The target was a DUF7674 domain-containing protein from Dehalogenimonas etheniformans. Its binding site lay across several helices and their adjoining loops, where acidic side chains mingled with nonpolar ones.

Target sequence, possibly a single domain of the protein: MTYSEVISNFLISFPEFIEKAKLEETWWNPEKGDEPLLGVFFEDVVFPQMLESIKNKQNPELVKRLFEYFEDLIKAPVPFIREELRTSIMEAFGNDKIILRKARDLMGPESIKLSHEAEKSLGRE

Starting sequence of the 70-residue minibinder: NEKIRKKREMIAKQQRELEELEGQLEAAEAAGASHTLIQLLAHLVKRTTRRIAVSKEELDELIEEARAAS

Structure prediction before any mutation:
Amino acid sequence: MTYSEVISNFLISFPEFIEKAKLEETWWNPEKGDEPLLGVFFEDVVFPQMLESIKNKQNPELVKRLFEYFEDLIKAPVPFIREELRTSIMEAFGNDKIILRKARDLMGPESIKLSHEAEKSLGRE
Amino acid sequence: NEKIRKKREMIAKQQRELEELEGQLEAAEAAGASHTLIQLLAHLVKRTTRRIAVSKEELDELIEEARAAS
Repeated sequence: MTYSEVISNFLISFPEFIEKAKLEETWWNPEKGDEPLLGVFFEDVVFPQMLESIKNKQNPELVKRLFEYFEDLIKAPVPFIREELRTSIMEAFGNDKIILRKARDLMGPESIKLSHEAEKSLGRE
Repeated sequence: NEKIRKKREMIAKQQRELEELEGQLEAAEAAGASHTLIQLLAHLVKRTTRRIAVSKEELDELIEEARAAS
């Protein structure tokens, strides 16, 4: 499974992100032969919506589906996905302790483990 | 205080990493490197800058806790 396939599969599952992904396409351009930047996609396209939804208590079903999707991605036997999620989504939630606590209430068990790994790797816990 | 010392060491390491990444980004821009490489380096610079900012906030909290305990 390639970085491009991960992004494409995500956009099939969450088509509401297609317009934002197009605005950010300078980091993702398969026509130039460049490898897409999965961590940038997660951090710049996906995470801001999750953060806004948690802060404003909006779109709870979308946020629930996103956390369930990430739980399944972490379980996949593709190690680069796990590491990209650790250094993008999980690290970004940890930048604010109040947000992190709220996000962890929505995480499955594998996501919670990965969140703790991110925090430990950064000396936050 | 050991927690304060360890946090300062982490910040110093993160600052050295940031300087290296900034140098790599500048060199890549000067060399006309691919758009993807420049975007990756710019992303890593931004991420490391945020890591330093969070680490400094945590250091300030540790220092305040130590002062309140005295």

All structures and outcomes described here came from computation, and none was measured in an experiment.

The starting binder met the target mainly through its second helix. Near the beginning of that helix, H35, T36, Q39 and L40 lay against a patch formed by the target's T26, W27 and L37. Farther along, H43 rested on target V40, R47 and R51 on target E91, and V54 on target N95, while R50 reached target E43. The first helix contributed K7 and M10, beside the target's G123 and L122. Every mutation was made in the binder and judged against the current lead, the best design up to that point.

The first mutant, R50Q, was predicted to weaken binding. In the second helix, R50 had formed a salt bridge with target E43, whereas the neutral glutamine lay against target N95. That contact apparently did not make up for the lost charge pair, and the starting design remained the lead.

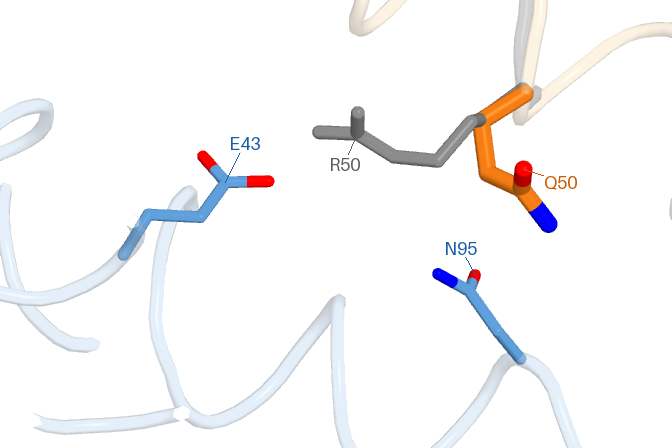
R50Q beside target E43 and N95, with the old side chain in gray, the new one in orange and target residues in blue. Here and below, any dashes link polar atoms that lie close in one sampled model; the text counts only contacts that most of the models share.

Q39R, earlier in the same helix, outperformed the starting design in silico. The glutamine had hydrogen-bonded to target T26 and rested on T26 and W27. Arginine kept the W27 contact, added L37 and formed salt bridges with target E24 and D44. It probably suited this spot because its long stem could lie on nonpolar groups while its charged tip reached the carboxylates. Elsewhere, binder H43 gained a hydrogen bond to target E43, and binder R47 one to the backbone of target T87. This mutant became the current lead.

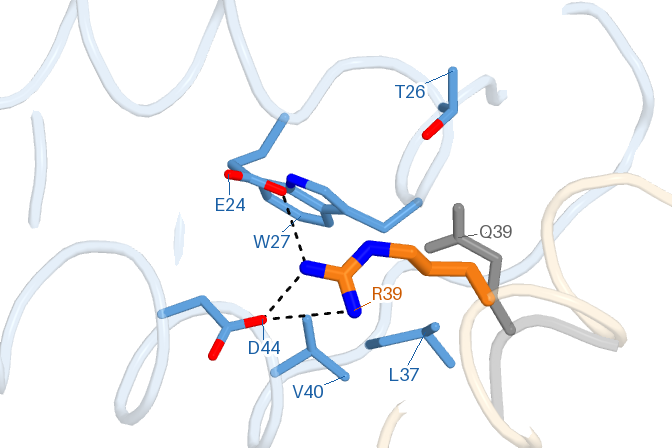
Q39R among target E24, T26, W27, L37, V40 and D44.

With H43R, one turn along, predicted binding was weaker. The histidine had packed against target V40 and E43 and hydrogen-bonded to the latter. Arginine kept V40 and formed salt bridges with E43 and D44, but binder R39 lost its own bridge to D44, and contacts of binder T36 and E58 also lapsed. The neighboring arginines may have competed for one carboxylate. H43 was retained.

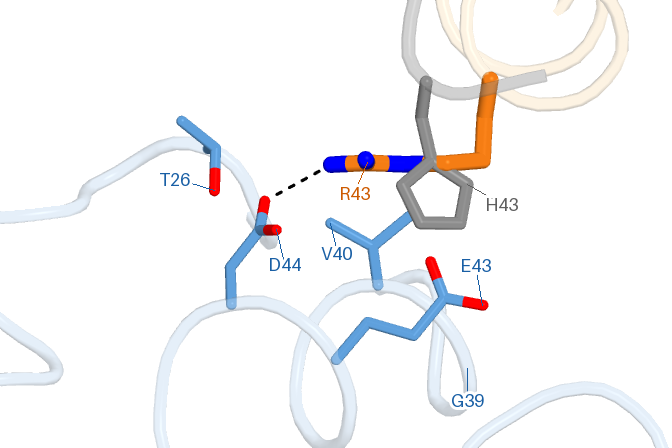
H43R with target T26, G39, V40, E43 and D44.

H43M was expected to be a much weaker binder. No reliable placement on the target emerged, so the methionine's contacts could not be read. A flexible, nonpolar side chain could not have reproduced the histidine's hydrogen bond to target E43, which may have contributed to the decline.

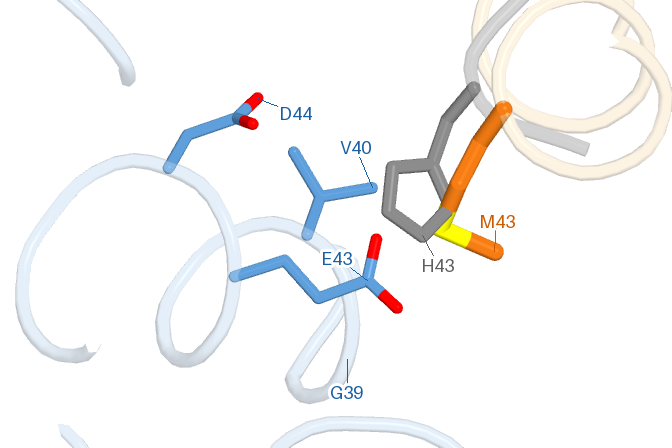
H43M near target G39, V40, E43 and D44.

R51N, farther down the second helix, left predicted binding essentially unchanged. R51 had lain against target E91 and L122 and formed a salt bridge with E91. Asparagine gave up E91 but kept L122 and hydrogen-bonded to target R124. Meanwhile, binder R47 shifted from E91 toward target E43 and T87, and binder T36 lost contact with target D34. The E91 salt bridge thus seemed replaceable, but the exchange brought no advantage and was not kept.

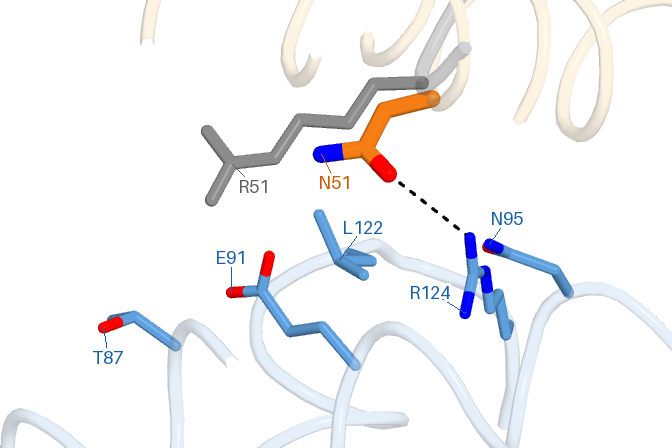
R51N with target T87, E91, N95, L122 and R124.

Leucine at the same position, R51L, was predicted to destabilize the complex severely. The arginine's contacts with target E91 and L122 gave way to an uncertain binding arrangement. Since asparagine had been tolerated, loss of charge alone was an unlikely cause. The position more probably needed a side chain able to hydrogen-bond with the charged groups around it.

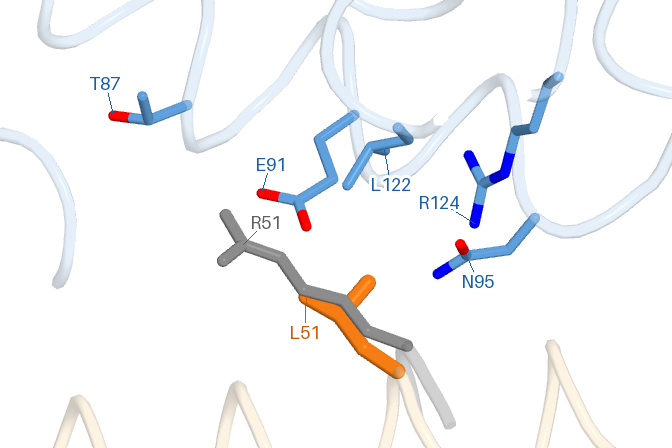
R51L with target T87, E91, N95, L122 and R124.

T36R, near the start of the second helix, was predicted to strengthen binding. Threonine had touched target D34 and L37 and hydrogen-bonded to D34. Arginine preserved both packing contacts and hydrogen-bonded to the backbone of target E35 instead. A long, positive hydrogen-bond donor was a plausible match for this acidic loop, although binder R47 also moved from target E91 to T87 and a salt bridge with E43. The current lead now carried Q39R and T36R.

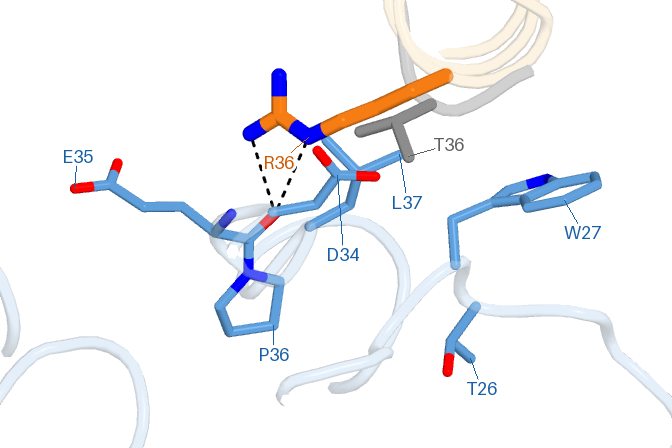
T36R beside target T26, W27, D34, E35, P36 and L37.

In the first helix, Q14M made no appreciable difference in silico. Glutamine had only grazed target L122, and methionine did the same, so the more hydrophobic side chain probably had little surface to bury. Binder K7 gained a hydrogen bond to the L122 backbone and binder M10 a contact with target G123, without evident benefit. Q14 stayed.

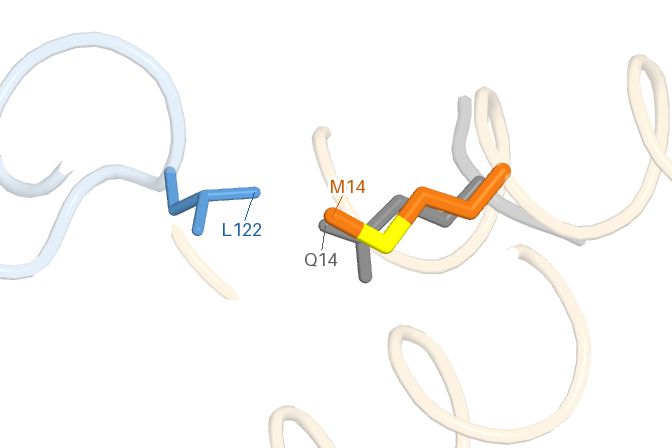
Q14M next to target L122.

R50Q was then tested on the current lead, where predicted binding stayed about level. In this background R50 had no salt bridge with target E43 and merely brushed target N95. Glutamine settled against N95, while binder M10 and E58 lost interactions with target L122 and R124. The mutation had been costly earlier, presumably because there had then been a salt bridge at this position to lose. It was not adopted.

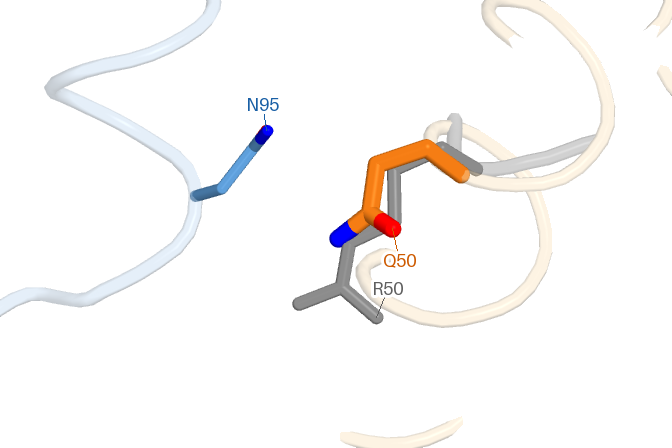
R50Q next to target N95.

E58W, toward the far end of the second helix, was expected to bind about as well as the current lead. Glutamate had formed a salt bridge with target R124. Tryptophan lay against both R124 and target K97, while binder R47 lost its E43 bridge and T87 packing. Aromatic rings can associate favorably with basic side chains, which perhaps offset the missing charge pair. The lead kept E58.

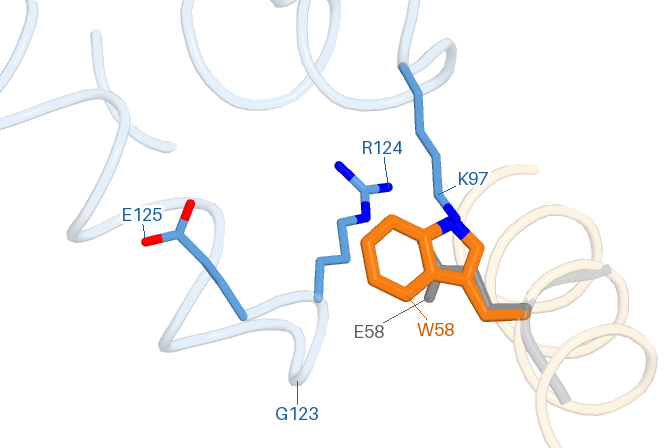
E58W with target K97, G123, R124 and E125.

The V54T mutant underperformed in silico. In the second helix, valine had sat against target N95, but the similarly sized threonine made only glancing contact with N95 and R124. Binder R50 moved onto N95, and R47 again lost its E43 bridge and T87 packing. Replacing a methyl group with a hydroxyl apparently loosened a useful contact, and V54 was retained.

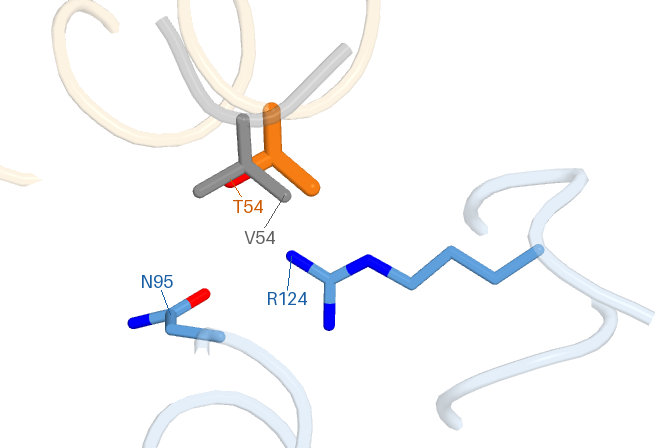
V54T near target N95 and R124.

K46N, in the middle of that helix, had little effect on predicted binding. Lysine had scarcely reached target D44, and the shorter asparagine made no lasting contact. Binder R47 returned from target E43 and T87 to E91, and binder M10 left target L122. Position 46 appeared peripheral, and the lead was unchanged.

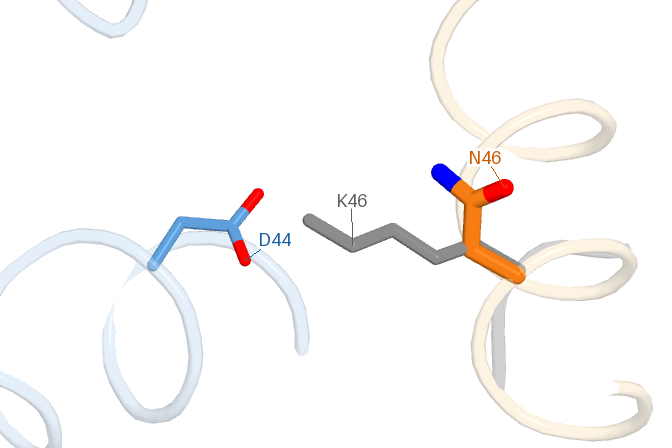
K46N near target D44.

H43L was predicted to weaken binding greatly. Leucine still packed against target V40 but lost the histidine's packing and hydrogen bond with target E43. The salt bridge between binder E58 and target R124 also disappeared. Both nonpolar replacements had fared especially poorly and arginine less so, suggesting that position 43 needed a polar partner for E43, preferably a compact one.

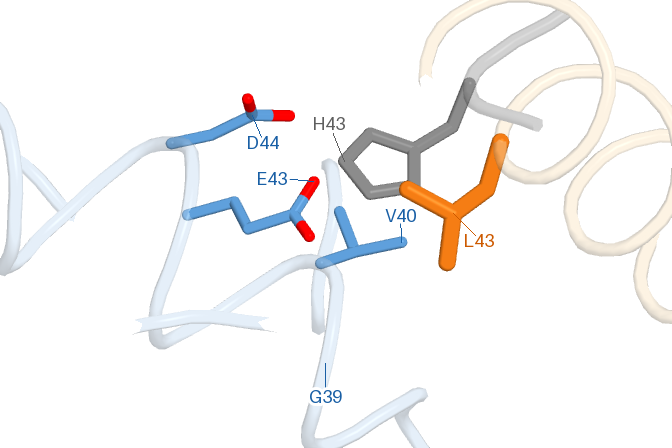
H43L with target G39, V40, E43 and D44.

For V54Q, predicted binding was far weaker. Like threonine, glutamine exchanged valine's packing on target N95 for marginal contact with N95 and R124, and binder R47 lost its E43 bridge and T87 packing. Despite its polar neighbors, this position seemed to prefer a small nonpolar side chain, and the extra length may have worsened the fit.

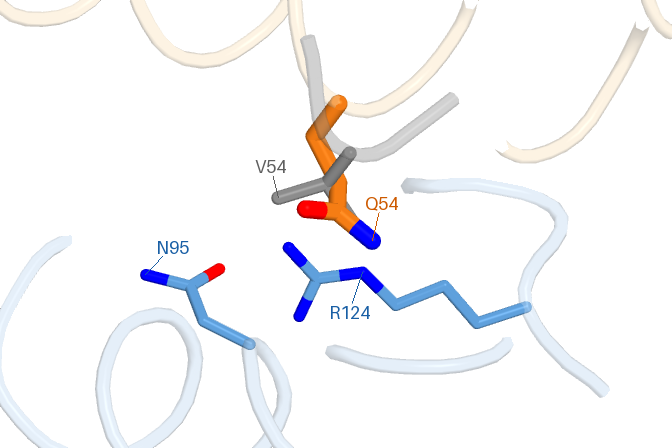
V54Q near target N95 and R124.

R47W, at the center of the second helix, was expected to destabilize the complex substantially. The arginine had formed a salt bridge with target E43, packed against target T87 and hydrogen-bonded to its backbone. The mutant could not be docked with any certainty. A rigid, uncharged ring was probably ill suited to the space between target E43 and E91, and R47 stayed.

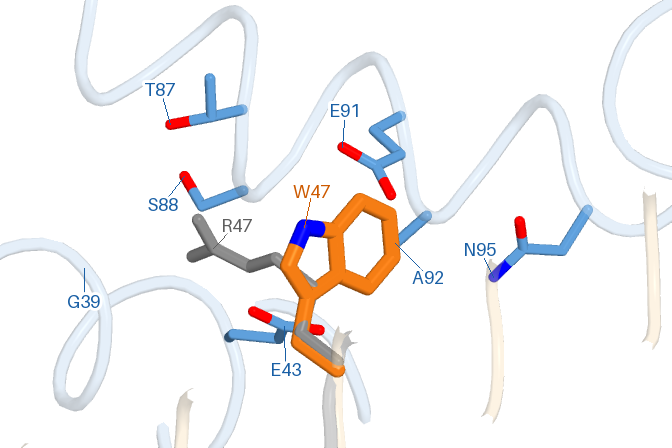
R47W laid onto the earlier design's pose, with target G39, E43, T87, S88, E91, A92 and N95.

At the next position, T48Q was predicted to stabilize the complex. Neither threonine nor glutamine made steady contact with the target. Binder R36 gained packing on target W27, R47 switched from E43 and T87 packing to E91, and binder E58 lost its bridge to target R124. These shifts did not clearly explain the gain. Glutamine favors helices more than threonine does, so an indirect effect through the binder's fold was possible. T48Q joined Q39R and T36R in the current lead.

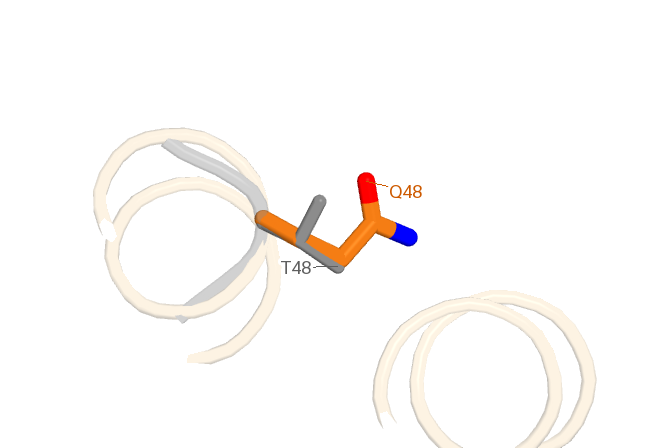
T48Q, with no target residue close enough to be drawn.

The charge reversal R36E was expected to give a weaker binder. Arginine had lain against target W27, E35 and L37 and hydrogen-bonded to the E35 backbone. Glutamate kept only the W27 packing and placed a negative charge near target D34. Repulsion and lost contacts probably both contributed, and R36 was retained.

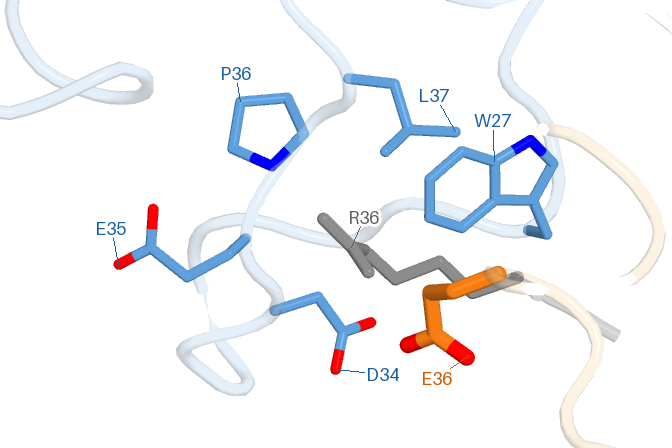
R36E beside target W27, D34, E35, P36 and L37.

R47L underperformed by a wide margin in silico. In the lead, arginine had hydrogen-bonded to the backbone of target T87 and packed against target E91. With leucine, no dependable binding arrangement was found. As both a large and a smaller hydrophobic residue had done badly, bulk alone seemed an unlikely explanation, and arginine's charge and hydrogen-bonding reach were the more probable requirements.

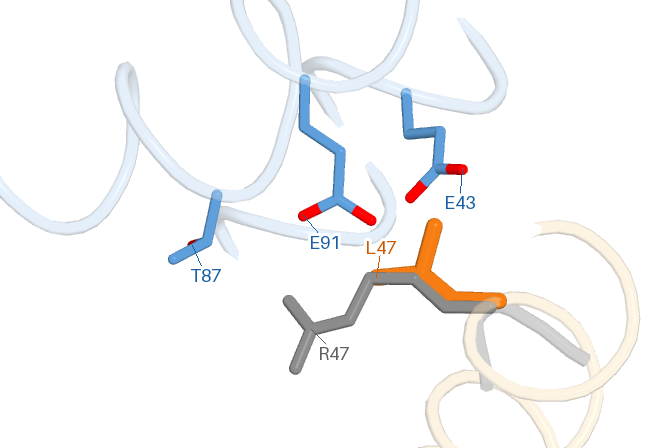
R47L laid onto the earlier design's pose, with target E43, T87 and E91.

The best design overall carried T36R, Q39R and T48Q. It was predicted to bind far more strongly than the starting design, and its interface was modelled with confidence.

Final sequence: NEKIRKKREMIAKQQRELEELEGQLEAAEAAGASHRLIRLLAHLVKRQTRRIAVSKEELDELIEEARAAS

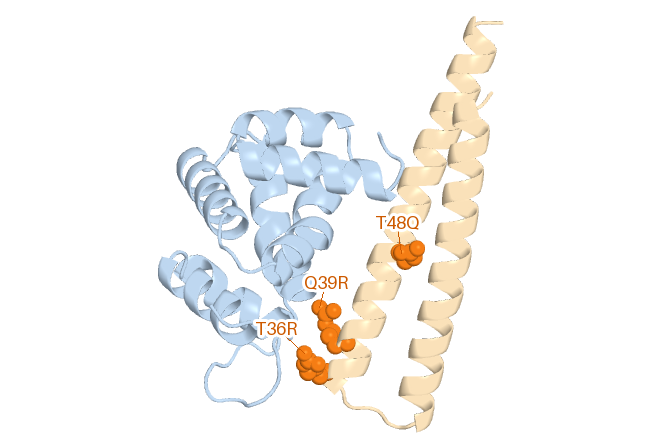
The final complex, with the target in pale blue, the binder in pale orange and the side chains that differ from the start as orange spheres.

Taken together, the predictions favored a helix presenting long, positive side chains to the target's acidic surface. Binder R36 and R39 lay across target W27 and L37, with R36 reaching the E35 backbone and R39 pairing with E24 and D44. The center called for histidine at position 43, against target V40 and E43, and arginine at 47, between T87 and E91. Position 51 accepted arginine or asparagine beside target L122, while position 54 preferred a small nonpolar residue against target N95. Glutamine was favored at 48 without touching the target. Positions 14, 46 and 58 tolerated the substitutions tried, as did 50 once its salt bridge was gone. Contacts of binder K7, M10, L40 and E61, the last with target K97, completed the interface but were not tested by mutation.

The predictions disfavored hydrophobic residues at 43, 47 and 51, polar residues at 54, a negative charge at 36 beside target D34, and an additional arginine at 43, where it could compete with R39.